The starting design was an 85-residue minibinder against the PTS cellobiose transporter subunit IIA from Vibrionaceae, and it sat with its second and third helices across the target's helices.

Target: MDHAQYEEYVMTLIVQAGQCRSMLMTAIREAKQGNFDAADTLVAQAKEALKDAHHIQTQLIEYDEGEGKLPVHIVMVHAQDHLMNAVLLMDLAGEIIDLRRVTQQ

Starting binder: SSEERLAAVKRRLREVAREAVRILQELRDQGDPDLAFITAVDATDAMVEAVLRSARNLEELAEALAGYKEIVEELFRLYQERKAQ

Computed backbone of the complex, before any changes:
Amino acid sequence: MDHAQYEEYVMTLIVQAGQCRSMLMTAIREAKQGNFDAADTLVAQAKEALKDAHHIQTQLIEYDEGEGKLPVHIVMVHAQDHLMNAVLLMDLAGEIIDLRRVTQQ
Amino acid sequence: SSEERLAAVKRRLREVAREAVRILQELRDQGDPDLAFITAVDATDAMVEAVLRSARNLEELAEALAGYKEIVEELFRLYQERKAQ
């Protein structure tokens, strides 16, 4: 993995995690309005964006081989933070949507 | 009309892009390009979320998602140019 490819992966992590976050926040708003089919569709789309980001993360981990081959820059740390926020938000969005679904009967 | 609403979403995203670039450039001039990029991306997150709160249909949502990607890519390009100097 050369420097240009590494930088492209870092940027892609930020974009994919951000788009996942946006879809999940929108899914929560759809559930708030009672639009549960739309919410479920958005969660499914968010899961696909998250899978793409996880695939990139896996490639970085495999390249690193646990030997610290990847430089760790503050921007890479920030990209990883965005990814972890999206992972947590995925779980929370599911709980919030489920709560809306059972309480709006 | 739906055409007027979509045009308004596009206009707001251009405003987000200009503000995000302004933040990047002002902080970059202070000599820390990593901080400038991180701050501009975080500001973009917040501003695009505000656009998304007013979106009423899938077309407006798709526009905001595409806009977010374009803005982050532009910020990253500017960030890389500064680091190459």

Binder helix 2 covered target I74 and V75 at one end and made polar contacts with target H78, H82 and R29 further along. Helix 3 followed the target surface from E7 to T26. Every structure, gain, loss and tie described here was computed rather than measured. Each candidate carried one binder mutation and was compared with the parent, meaning the best design up to that point.

## Candidate 1: D45L

Binder D45, on helix 2, hydrogen-bonded to target H82. In silico, D45L's affinity declined sharply relative to the parent. No reliable bound arrangement emerged, probably because leucine could not replace the carboxylate as a partner for histidine.

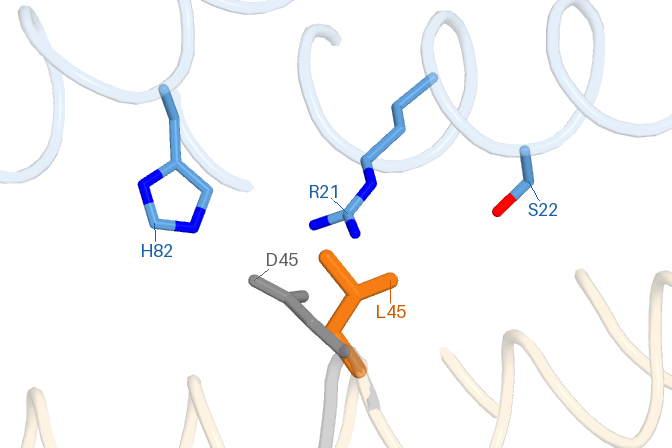
D45L overlaid on the parent's pose near target R21, S22 and H82, with the old side chain gray, the new one orange and target residues blue. Dashes in these pictures mark polar contacts in a single prediction; the text counts only contacts that most of the models share.

## Candidate 2: V72Y

On helix 3, binder V72 rested against target V15. Given V72Y, predicted binding dropped. The variant's placement was uncertain, and tyrosine may have been too bulky for the space.

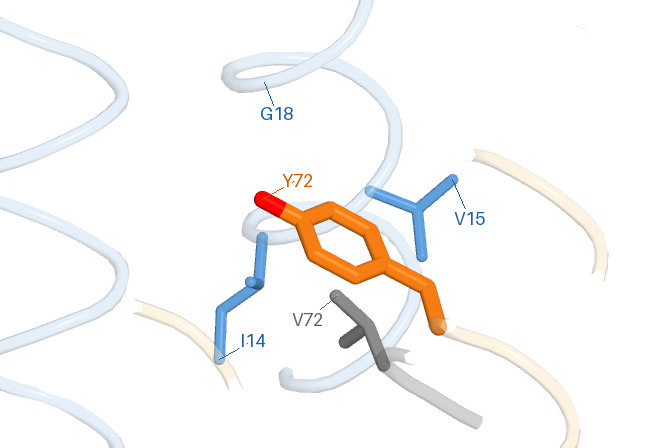
V72Y beside target I14, V15 and G18.

## Candidate 3: F37H

The binder's F37 lay against target I14 and V75. Modelled binding under F37H was severely impaired. The complex was poorly defined, suggesting that a smaller, polar ring ill suited these aliphatic side chains.

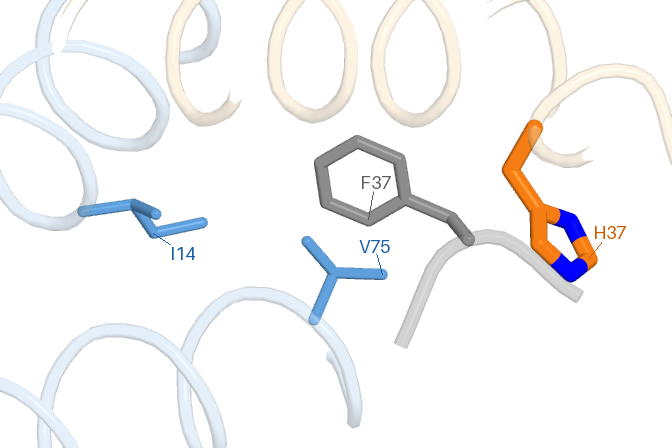
F37H overlaid on the parent's pose, with target I14 and V75.

## Candidate 4: V72I

This mutation replaced the valine touching target V15 with isoleucine. The V72I variant gained predicted affinity and became the parent. I72 reached target I14 as well as V15, so its extra carbon likely filled spare hydrophobic space. Binder Y68 also picked up target V15, while binder L61 lost target T26.

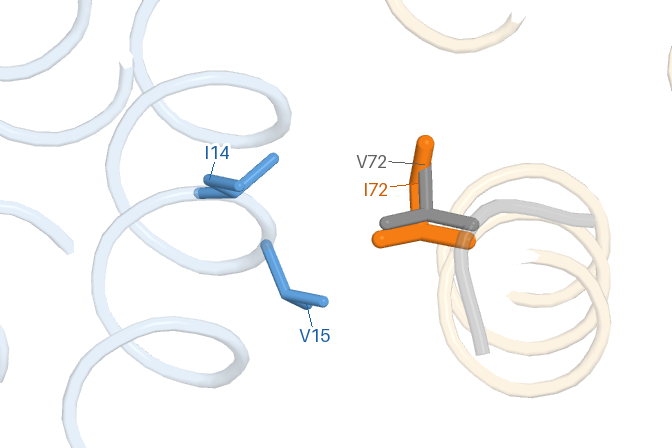
V72I with target I14 and V15.

## Candidate 5: Y68L

Binder Y68 covered target V15, G18 and Q19. The computed verdict for Y68L was essentially no change, so the parent stayed. Leucine kept the G18 and Q19 contacts, and binder D42 gained a hydrogen bond to target H82. An aromatic ring was apparently dispensable here.

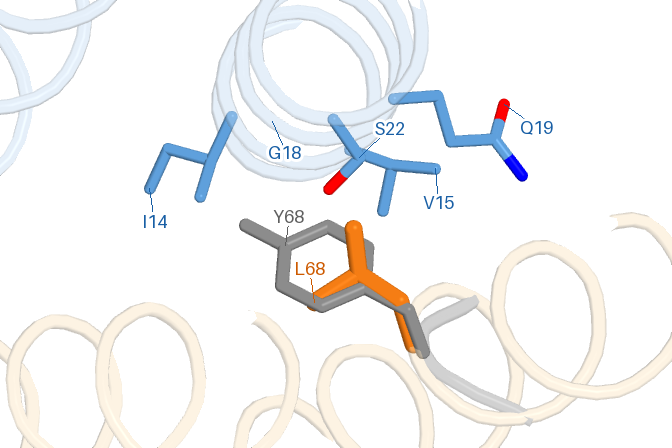
Y68L facing target V15, G18 and Q19.

## Candidate 6: Y68H

Histidine took the place of the same tyrosine over target V15, G18 and Q19. Against the parent, Y68H was predicted to be weaker. It touched only G18, and target H82 traded its hydrogen bond with binder D45 for one with D42. Thinner packing or that trade could have been responsible.

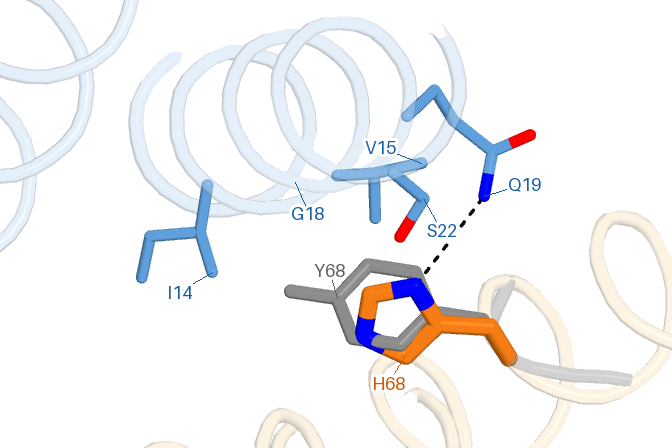
Y68H near target V15, G18 and Q19.

## Candidate 7: L65H

Binder L65 nestled against target Q19 and M23, with a backbone hydrogen bond to Q19. In silico, L65H's affinity fell far below the parent's. No dependable pose was found, perhaps because a rigid, polar ring fitted badly against methionine.

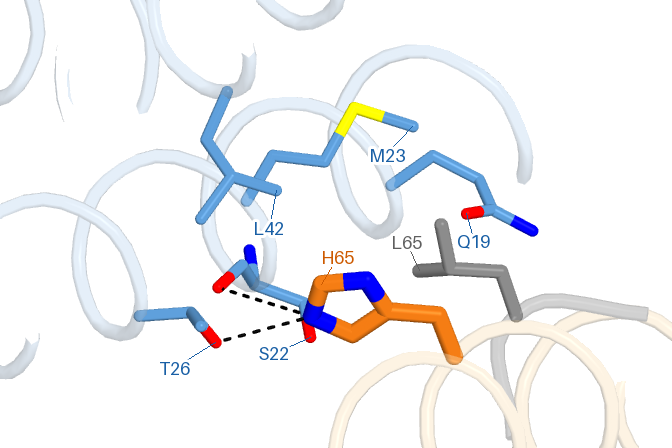
L65H among target Q19, S22 and M23.

## Candidate 8: F76Q

Late in helix 3, binder F76 contacted target E7 and M11. With F76Q, modelled binding dropped. Glutamine retained only M11, and binder Y68 lost target V15. The broad phenyl ring probably covered this patch better than a flexible amide.

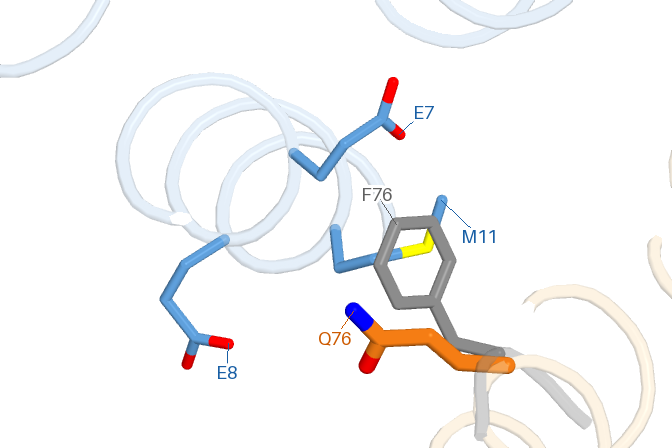
F76Q with target E7, E8 and M11.

## Candidate 9: K69R

Binder K69 leaned on target V15. Predicted binding under K69R was impaired. Arginine kept both the positive charge and the V15 contact, so the contacts left this loss unexplained.

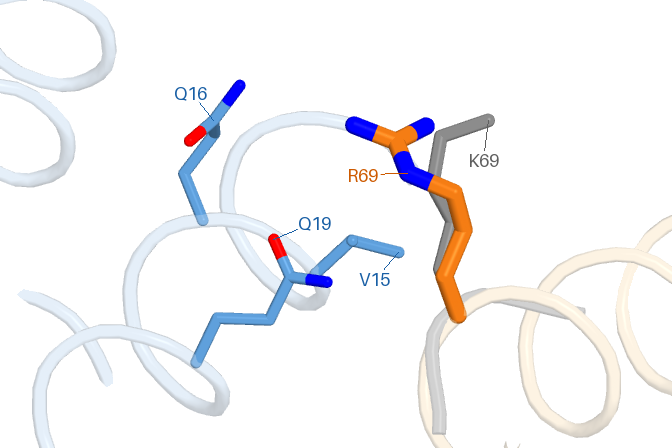
K69R beside target V15, Q16 and Q19.

## Candidate 10: Y68R

Here arginine replaced the tyrosine spanning target V15, G18 and Q19. The Y68R variant lost computed affinity. Arginine touched G18 and hydrogen-bonded to Q19 and the V15 backbone, but binder D45 lost its bond to target H82, as with Y68H. The new bonds seemingly did not repay that loss or the cost of partly burying a charge.

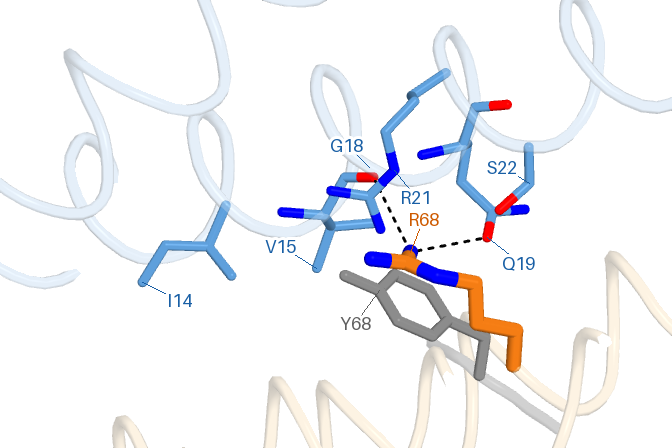
Y68R across from target V15, G18 and Q19.

## Candidate 11: K69Y

The lysine resting on target V15 became tyrosine. The prediction for K69Y was a large loss. The binder could not be placed with confidence. Together with K69R, this hinted that the site preferred lysine's slim chain to broader groups.

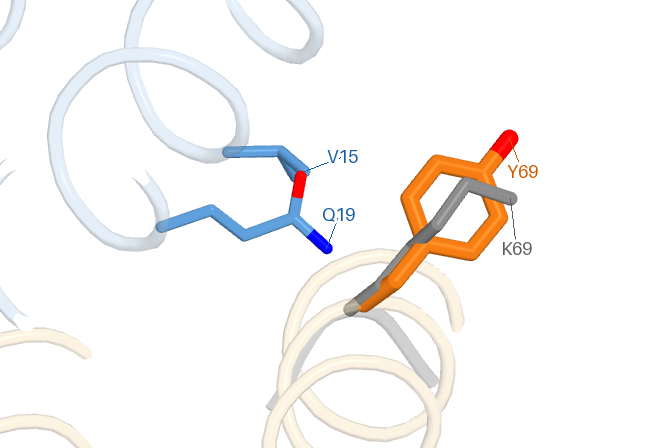
K69Y with target V15 and Q19.

## Candidate 12: V41I

Binder V41, on helix 2, only grazed target I14 and H82. Compared with the parent, V41I was modelled as weaker. Yet isoleucine settled against target I14, while binder L61 reached target T26 and binder F76 reached target E8. These added contacts did not explain the result, though crowding was possible.

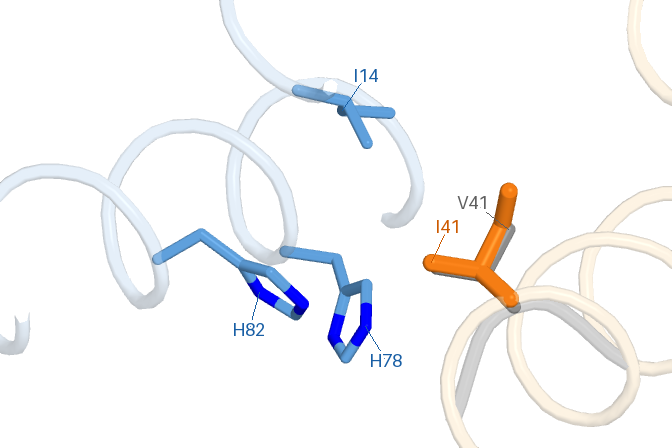
V41I near target I14, H78 and H82.

## Candidate 13: L65K

Lysine replaced the leucine lying against target Q19 and M23. In silico, L65K's affinity declined steeply from the parent's. As with histidine, no convincing complex formed, which pointed to a need for a nonpolar side chain here.

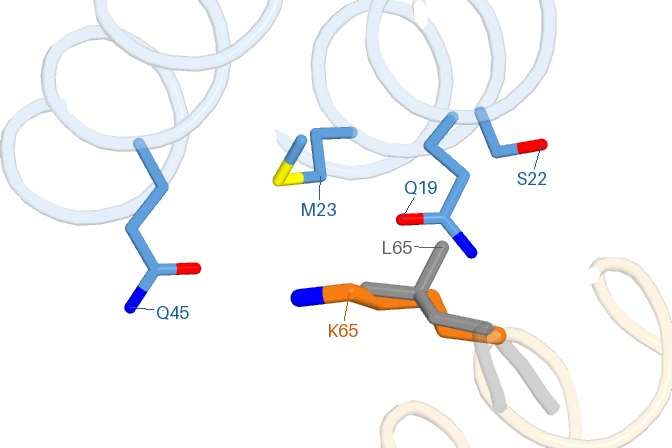
L65K beside target Q19, S22 and M23.

## Candidate 14: Q80I

Near the binder's C-terminus, Q80 hydrogen-bonded to target E7. Given Q80I, predicted binding stayed about level, and the mutation was not kept. Isoleucine rested against E7 instead, suggesting that this peripheral hydrogen bond was replaceable.

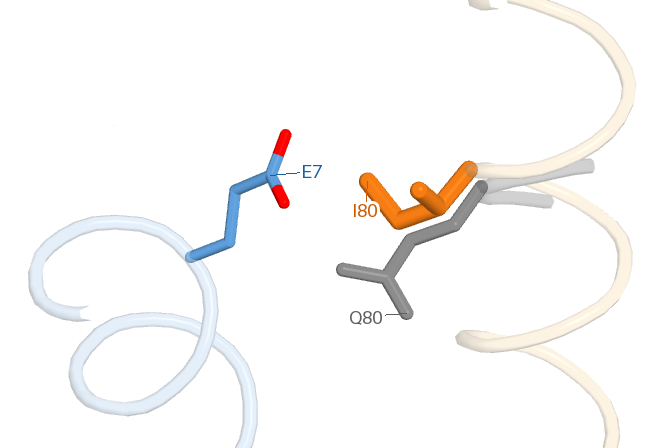
Q80I next to target E7.

## Candidate 15: F37Y

This mutation added a hydroxyl to the binder ring contacting target I14 and V75. Computed binding under F37Y was impaired. Both contacts survived and so gave no explanation, but alongside F37H the result suggested that polarity was unwelcome in this patch.

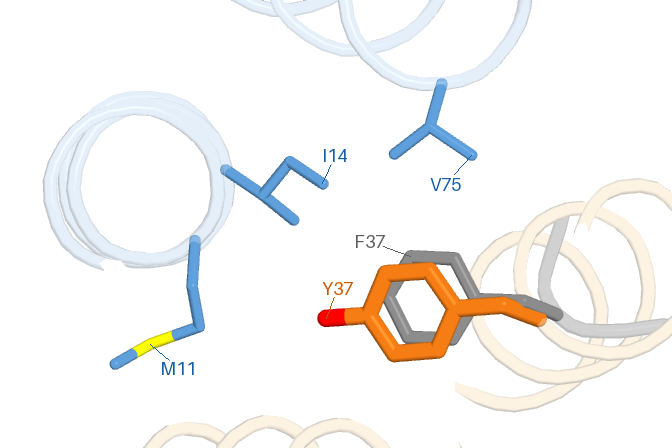
F37Y among target M11, I14 and V75.

## Candidate 16: I38Y

Binder I38 fitted against target I74, V75 and H78. The I38Y variant lost a great deal of predicted affinity. Its position on the target was unresolved, plausibly because tyrosine overfilled a snug site.

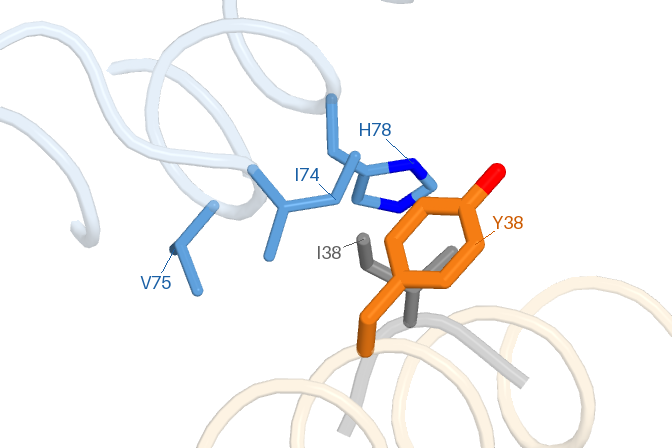
I38Y with target I74, V75 and H78.

## Candidate 17: L61Y

In the parent, binder L61 touched only target L42. The computed verdict for L61Y was a large gain, and it became the parent, with V72I retained. Tyrosine contacted target T26, E30 and L42 and hydrogen-bonded to E30, while binder L58 gained target T41. A longer ring with a polar tip likely suited this mixed surface.

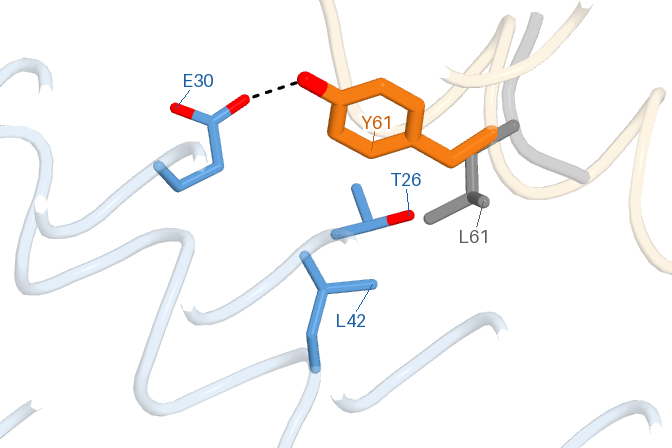
L61Y facing target T26, E30 and L42.

## Candidate 18: L52Y

Binder L52, on helix 2, sat against target S22. Against the new parent, L52Y was predicted to be much weaker. Tyrosine still touched S22, but binder L58 lost target T41. The larger ring may have nudged the binder away, though so small a contact change hardly explained the size of the drop.

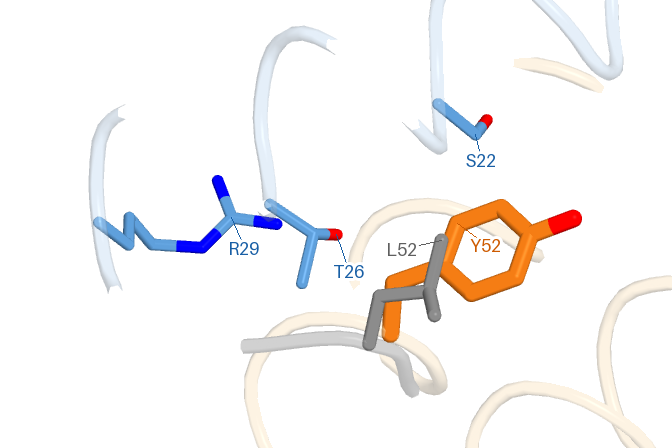
L52Y near target S22, T26 and R29.

## The resulting design and what the target wants

The best design overall was V72I/L61Y, predicted to bind far better than the start, with a confidently modelled interface.

Final binder: SSEERLAAVKRRLREVAREAVRILQELRDQGDPDLAFITAVDATDAMVEAVLRSARNLEEYAEALAGYKEIIEELFRLYQERKAQ

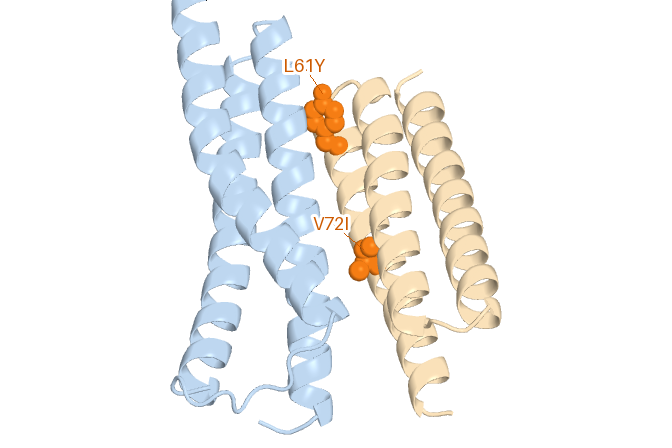
The final complex, with the target pale blue, the binder pale orange and the V72I/L61Y side chains as orange spheres.

On binder helix 2, the predictions favored closely fitting nonpolar residues: F37 against target I14 and V75, and I38 against target I74, V75 and H78. They also favored keeping binder V41 and L52 at their original size, and D45 as a polar partner for target H82. Binder D42 and E49 added polar contacts but were never varied.

On helix 3, they favored tyrosine at 61 to reach target E30, leucine at 65 against target M23, and tyrosine or leucine at 68 over target G18. Lysine at 69 and isoleucine at 72 suited target V15, and phenylalanine at 76 suited target E7 and M11. Position 80 accepted glutamine or isoleucine.

The predictions argued against more polar or charged replacements at binder positions 37, 65, 68 and 76, and against tyrosine at 38, 52, 69 and 72. Extra bulk seemed to help only where the target had room and matching chemistry, and added contacts alone did not ensure stronger predicted binding.